Side-chain changes in a minibinder against a DWNN domain-containing protein

The target was a DWNN domain-containing protein from asterids, or possibly one domain of it: MSIRFKFRSSVNFDTIEIDGGNPSISVSQLRSKILQQNNLKGVCHKDFDLVFFDHLTGQEYDDEEFRIPSGSSVIIKRVPAEPVPSPM

The starting design was an 89-residue minibinder: NKELDKKILKYGDKNAPFYKRRGFSYGEAALNILERYGISDKEIEKNKRLLRLLKRLARRMKKRGVESANPKENEEFEEYLKELERRLQ

Predicted complex (target, then binder):
């Protein structure tokens, strides 16, 4: 059981396996796994955040407790953890 | 359009240190900036002029040291650009 994911700035999907045969994974668990798998676990996460979108619908997954079903395809954006300075 | 592009590039130059301190890749930084100016990923994927703007902005961010600690992320963005160029030919 797995989730397909890619960053918006890449071409190809990669795969993350869901532990223990579970049919779904929470948004918070997915975040941790993606940071770990992409060697981002050591980056200070106060510097940026990951936002997740469903590939098919474009809907944002904004609830950390929401469970994403196995077989979903997810798009990831990096956003600044703090507000970016306003355009001048 | 040329005046807007100039503003976007100037904004990128001014704010590159901000993205650098946050560990952004140059690709993600450029896309974030364009999004702030109302230019979506989908629009870029369908418009050769916007793709050229993305490339120029990303290059300026890279020159200013905005790079991911993960080299694979930088490589994947370059692949993404090549694929978009192919689609828009």
């Amino acid at each position: 059981m797995s989730i397909r994911f890619k960053f918006r700035s890449s071409v190809n999907f990669d795969t993350i396996e869901i532990d223990g045969g579970n049919p779904s994974i929470s948004v918070s668990q997915l975040r941790s796994k993606i940071l770990q798998q992409n060697n981002l676990k050591g980056v200070c996460h106060k510097d940026f955040d990951l936002v997740f979108f469903d590939h098919l619908t474009g809907q944002e997954y904004d609830d950390e407790e929401f469970r994403i079903p196995s077989g979903s395809s997810v798009i990831i954006k990096r956003v600044p953890a703090e507000p970016v300075p306003s355009p001048m | 359009n040329k005046e807007l592009d100039k503003k976007i590039l100037k904004y990128g130059d001014k704010n590159a240190p901000f993205y650098k301190r946050r560990g952004f890749s140059y690709g993600e930084a450029a896309l974030n900036i364009l999004e702030r100016y109302g230019i979506s990923d989908k629009e870029i994927e369908k418009n050769k002029r916007l793709l050229r703007l993305l490339k120029r902005l990303a290059r300026r961010m890279k020159k200013r040291g905005v790079e991911s600690a993960n080299p694979k992320e930088n490589e994947e963005f370059e692949e993404y650009l090549k694929e978009l160029e192919r689609r828009l030919q």

The site on the target took in a largely polar loop from Arg8 to Asn12, parts of the stretch from Asn38 to Phe48, a strand from Lys77 to Pro80, and a proline-rich tail ending at Met88. All structures and binding changes described here came from a computational model, and none was observed in an experiment. Each candidate carried one change and was compared with the parent sequence, meaning the best design up to that point.

The first candidate, p.Glu35Ala, was expected to be a weaker binder than the starting design. In the binder's second helix, Glu35 had formed salt bridges with target Arg8 and Lys77. Alanine has neither the charge nor the reach for such pairing, which probably accounted for the loss, although the candidate could not be placed reliably on the target.

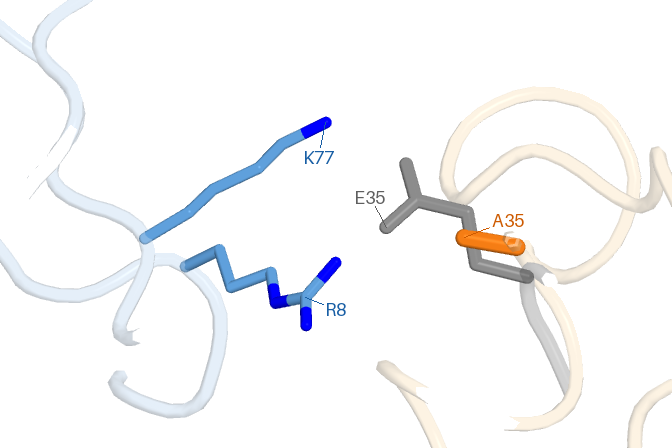
The p.Glu35Ala change, with the old side chain in gray, the new one in orange, and target Arg8 and Lys77 in blue. These views use one predicted model apiece and draw its polar contacts as dashes; only those that persist from model to model count as bonds in the text.

With p.Ser68Asp, predicted binding stayed about the same. Ser68, in a binder loop, had made no consistent contact, whereas the aspartate formed a salt bridge with target Arg78. An added ion pair may only just repay the cost of pulling its charges away from water. The change was not kept.

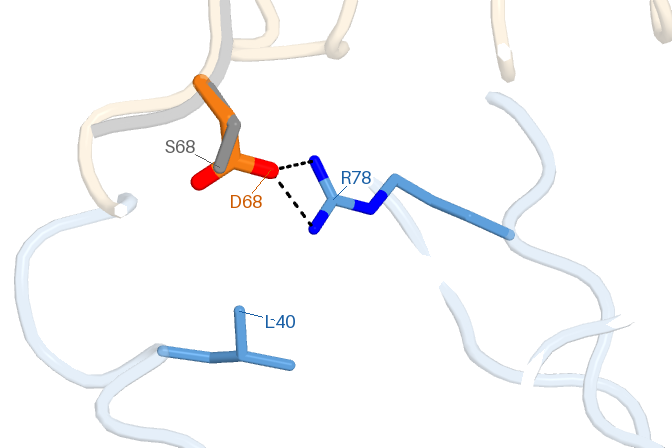
The p.Ser68Asp change beside target Leu40 and Arg78.

The change p.Arg22Leu gave what was expected to be a stronger binder. Arg22, in the binder's first helix, had rested against target Asp47 and paired with Glu82. Leucine touched both and also reached target Pro80, while the binder's neighbouring Arg21 took up a salt bridge with Glu82. The design thus seemed to gain nonpolar contact without giving up the ion pair. This candidate became the parent sequence.

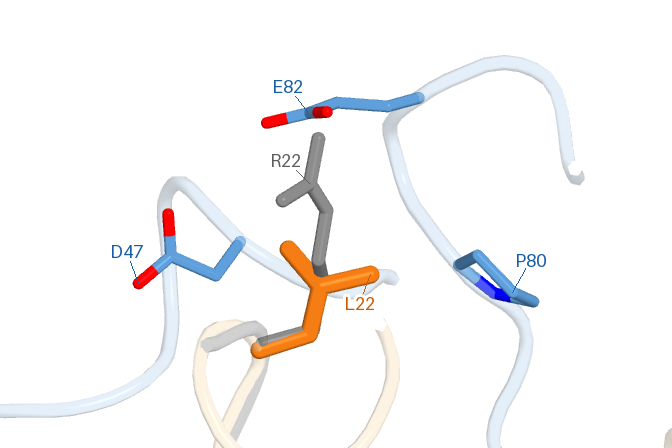
The p.Arg22Leu change with target Asp47, Pro80 and Glu82.

A candidate carrying p.Glu28Lys was expected to be a far weaker binder. From the binder's second helix, Glu28 had made a salt bridge with target Arg8, hydrogen-bonded to Ser9 and lain against Arg78. No trustworthy arrangement emerged for the lysine version, but a positive charge between two arginines would plausibly be repelled.

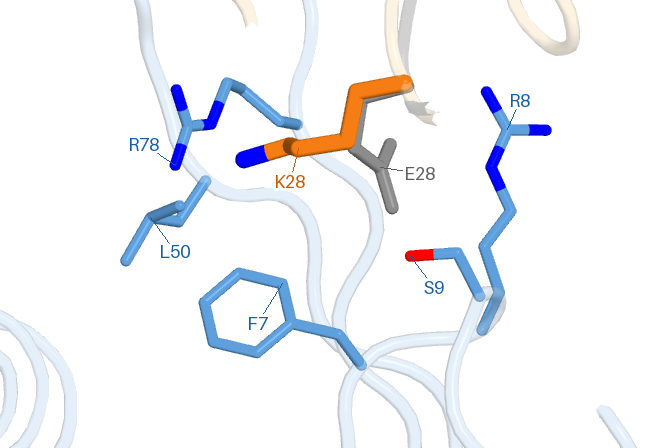
The p.Glu28Lys candidate overlaid on the parent's pose, near target Arg8, Ser9 and Arg78.

For p.Asp41Gln, the prediction was a stronger binder. Asp41, in the binder's third helix, had formed a salt bridge with target Arg8. The longer, neutral glutamine lay against that arginine and hydrogen-bonded to its backbone, which may have suited the spacing better. Elsewhere, binder Phe77 gained contact with target Ser9, and binder Glu83 left target Val11. The change was carried forward alongside Leu22.

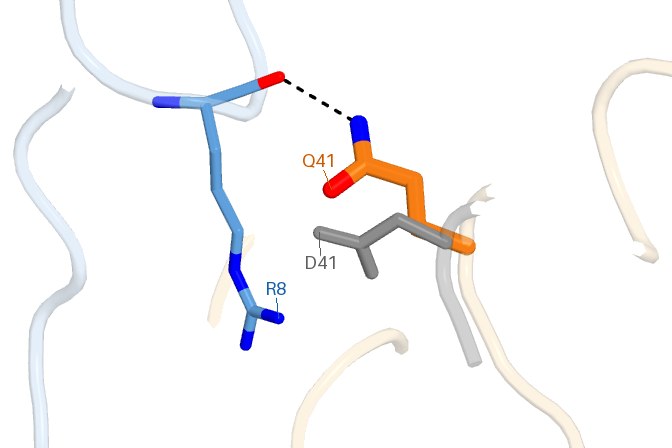
The p.Asp41Gln change next to target Arg8.

Introducing p.Leu22Lys was expected to make a weaker binder. Lysine restored a salt bridge from this position to target Glu82 but gave up the leucine's contact with target Pro80. Binder Tyr11 and Tyr37 also lost contacts with the end of the target's tail. Since leucine outdid both arginine and lysine, covering the proline appeared to matter more here than supplying a positive charge, and Leu22 stayed.

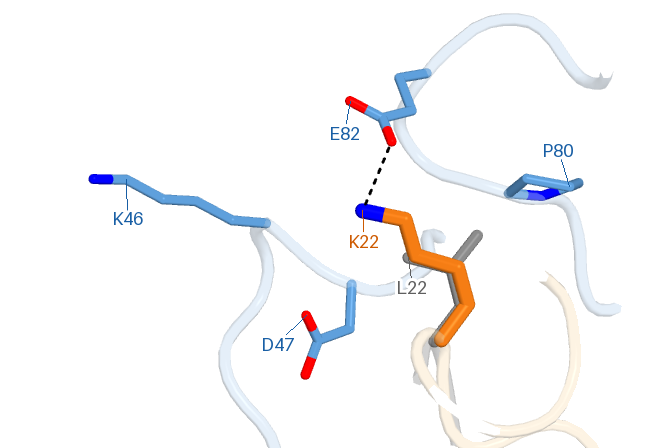
The p.Leu22Lys change among target Lys46, Asp47, Pro80 and Glu82.

The p.Glu28Tyr candidate was expected to be a much weaker binder than the parent sequence. Tyrosine still lay against target Arg8 and Arg78, but the salt bridge to Arg8 and the contact with Ser9 were gone. Despite some gains elsewhere, binder Leu31, Lys72 and Glu76 lost their interactions with target Ser9, Asp14 and Ser10, respectively. A bulky, uncharged ring probably disturbed the fit along this part of the target.

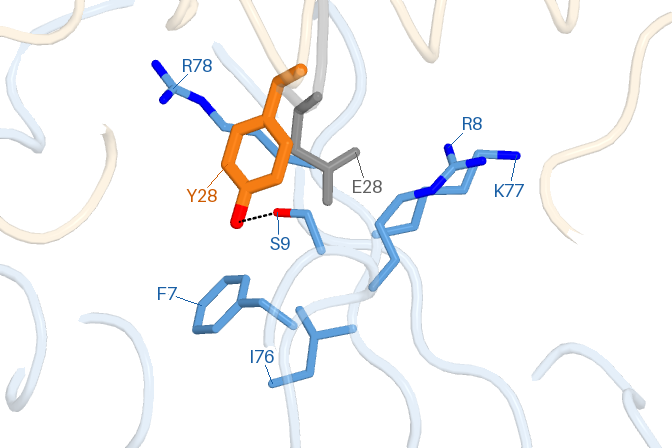
The p.Glu28Tyr change with target Phe7 to Ser9 and Ile76 to Arg78.

At the same position, p.Glu28Gln yielded a weaker predicted binder. Glutamine, close to glutamate in shape, hydrogen-bonded to target Ser9 and stayed against Arg78, but could not form the salt bridge with Arg8. The penalty was milder than for lysine or tyrosine, suggesting that shape and negative charge each contributed. The parent sequence kept Glu28.

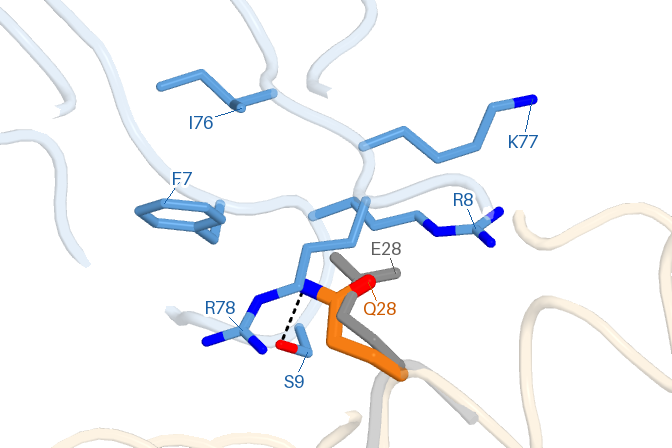
The p.Glu28Gln change near target Arg8, Ser9, Lys77 and Arg78.

When p.Glu35Ala was applied to the parent sequence bearing Leu22 and Gln41, the result was expected to be a far weaker binder. The change again removed the carboxylate that had paired with target Arg8 and Lys77, and the binding geometry was again uncertain. The larger penalty may have arisen because binder Asp41 was no longer there to offer Arg8 another negative charge.

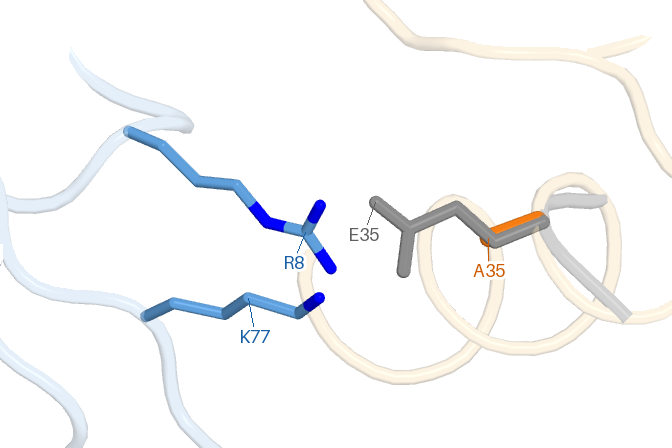
The p.Glu35Ala candidate superimposed on the parent's pose, with target Arg8 and Lys77.

A weaker binder was expected from p.Glu73Tyr. Glu73, in the binder's fifth helix, had formed a salt bridge with target Arg78. Tyrosine instead leaned on target Phe7 and hydrogen-bonded to Asn38, while binder Phe77 lost touch with target Ser9. The new contacts apparently did not make up for the ion pair, and the change was dropped.

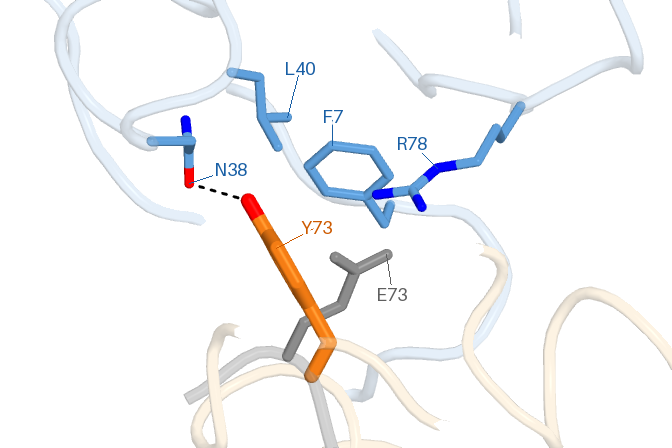
The p.Glu73Tyr change among target Phe7, Asn38, Leu40 and Arg78.

The candidate with p.Tyr19Asp was expected to be a far weaker binder. Tyr19, in the binder's first helix, had only grazed target Val84, and aspartate made no lasting contact, so direct interactions explained little. However, the binder shifted on the target. Its Lys10 and Tyr11 let go of target Met88 and Pro85, respectively, while its Glu28 and Asn32 gained hydrogen bonds to target Arg8. The tyrosine may have helped to hold the first helix in position within the binder.

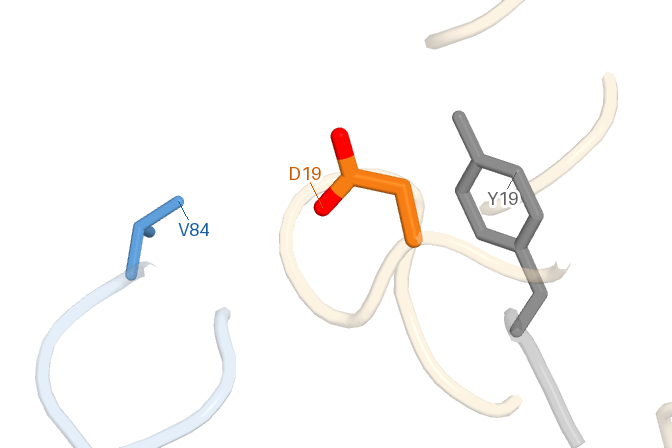
The p.Tyr19Asp change near target Val84, with the parent binder overlaid on the new pose.

Applied to the current parent sequence, p.Ser68Asp was expected to give neither a stronger nor a weaker binder. Serine had only brushed target Leu40 and Arg78. Aspartate again paired with Arg78, but binder Glu73 lost its own salt bridge to that arginine and hydrogen-bonded to target Ser10. One acidic partner seemed largely to have replaced another, and Ser68 was retained.

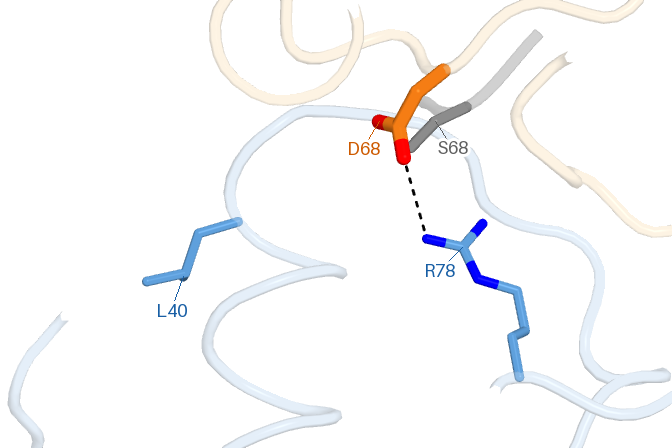
The p.Ser68Asp change with target Leu40 and Arg78.

The change p.Glu28Lys also recurred on this parent sequence, and once more a much weaker binder was predicted. Glutamate had paired with target Arg8 and rested against Ser9 and Arg78, whereas the lysine candidate could not be positioned with any certainty. Charge repulsion remained the likeliest explanation.

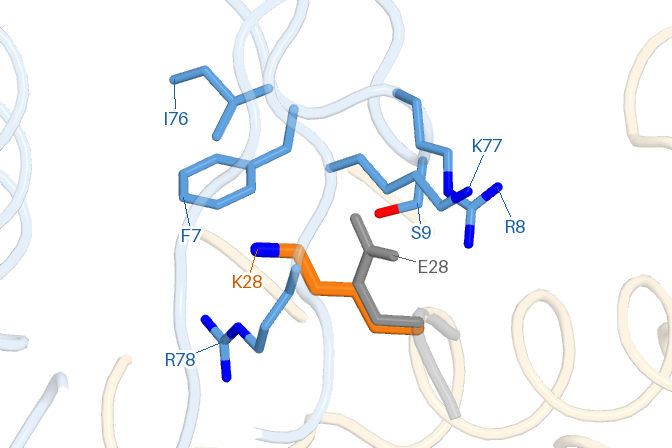
The p.Glu28Lys candidate laid over the parent's pose, beside target Arg8, Ser9, Lys77 and Arg78.

With p.Phe18Met, the design was expected to be a stronger binder. Phe18, in the binder's first helix, had touched target Pro80 and the stretch from Glu82 to Pro85, while methionine touched only Val84 and Pro85. Binder Glu28 gained hydrogen bonds to the backbone of target Ser9 and Arg78, though binder Gly23 lost its bond to Arg78 and binder Tyr11 left target Ser86. The flexible side chain may have let the surfaces settle together better, but the contacts gave no clear answer. This candidate became the parent sequence.

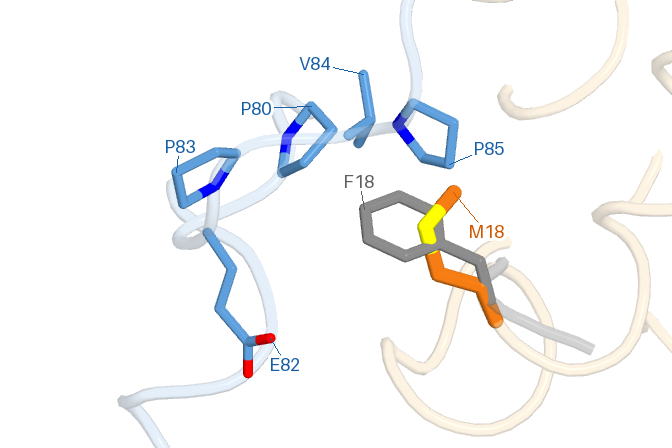
The p.Phe18Met change alongside target Pro80 and Glu82 to Pro85.

The p.Ala69Glu candidate was expected to be a weaker binder and was set aside. Ala69, in a binder loop, had sat at the fringe of target Asn39, Leu40 and Val43, and glutamate merely skimmed target Lys41. Such faint contacts did not explain the result.

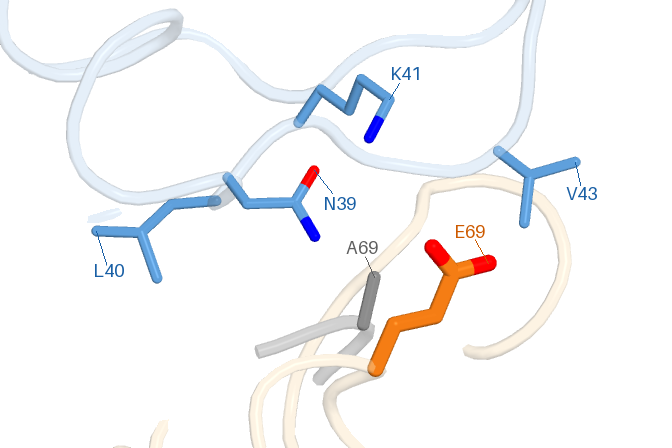
The p.Ala69Glu change near target Asn39, Leu40, Lys41 and Val43.

For p.Glu73Gln, the expectation was a far weaker binder. The salt bridge with target Arg78 became a hydrogen bond. Binder Glu28 also lost its hydrogen bonds to target Ser9, and binder Asn70 lost one to target Asn38, although binder Gly23 and Tyr80 gained contacts. As neither tyrosine nor glutamine had matched glutamate here, the negative charge was probably what mattered.

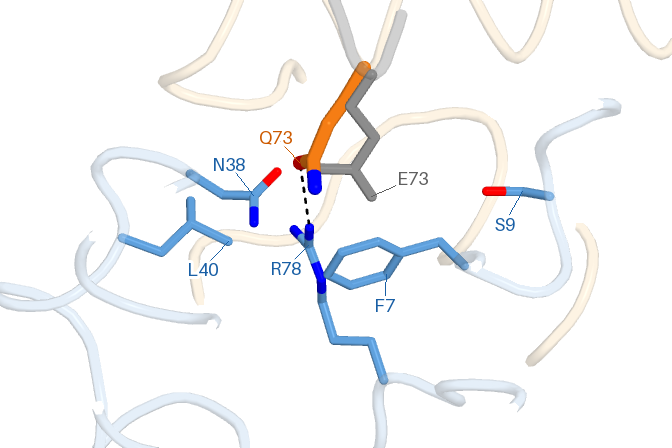
The p.Glu73Gln change with target Phe7, Ser9, Asn38, Leu40 and Arg78.

Making p.Glu76Asp led to a weaker predicted binder. Glu76, in the binder's fifth helix, had lain against target Ser10 and Asn12, with hydrogen bonds to the backbone of Val11 and Asn12 and to the Asn12 side chain. Aspartate kept only the Ser10 contact. The charge was unchanged, so the loss most likely came from a side chain too short to reach along the loop.

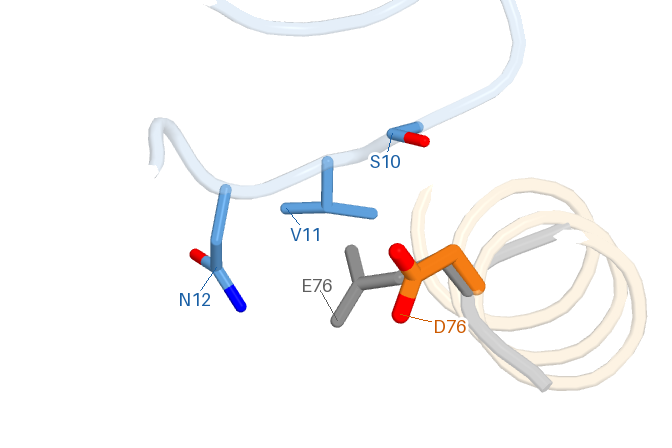
The p.Glu76Asp change beside target Ser10, Val11 and Asn12.

The best design overall combined p.Phe18Met, p.Arg22Leu and p.Asp41Gln. It was expected to be a far stronger binder than the starting design, and its interface was modelled with confidence.

Its sequence was: NKELDKKILKYGDKNAPMYKRLGFSYGEAALNILERYGISQKEIEKNKRLLRLLKRLARRMKKRGVESANPKENEEFEEYLKELERRLQ

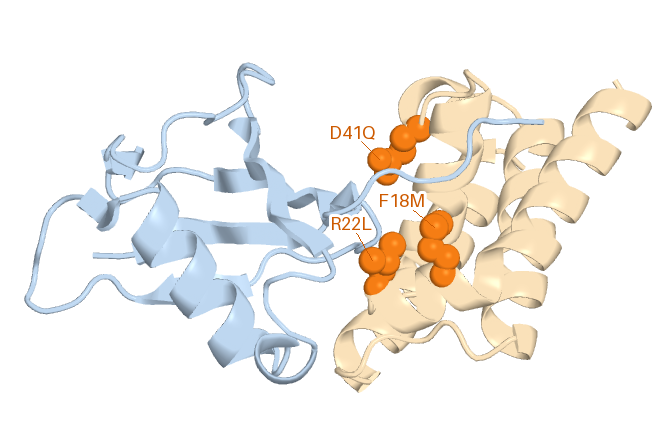
The whole final complex, with the target in pale blue, the binder in pale orange, and the side chains that differ from the start as orange spheres.

Taken together, the predictions favored a binder that met the target's basic patch of Arg8, Lys77 and Arg78 with glutamates at positions 28, 35 and 73. In the final model, binder Glu35 paired with target Arg8 and Lys77, and binder Glu73 with target Arg78. Binder Glu28, earlier a partner of Arg8, hydrogen-bonded to target Ser9 and the Arg78 backbone. Along the target's Arg8 to Asn12 loop, the predictions preferred polar side chains long enough to reach the backbone, with glutamine at binder position 41 and glutamate at 76 each outdoing aspartate.

Against target Pro80 and the tail, they favored nonpolar side chains, namely leucine at binder position 22 and methionine over phenylalanine at 18. Binder Tyr11, Phe24, Arg36 and Tyr37 also lined this region, though none was varied. The predictions disfavored neutralizing the glutamates at the basic patch, putting a positive charge at binder position 22 or 28, placing a bulky ring at 28, and introducing an acid at 19 or 69, even though those two positions made little contact. An extra salt bridge from binder position 68 brought no predicted benefit.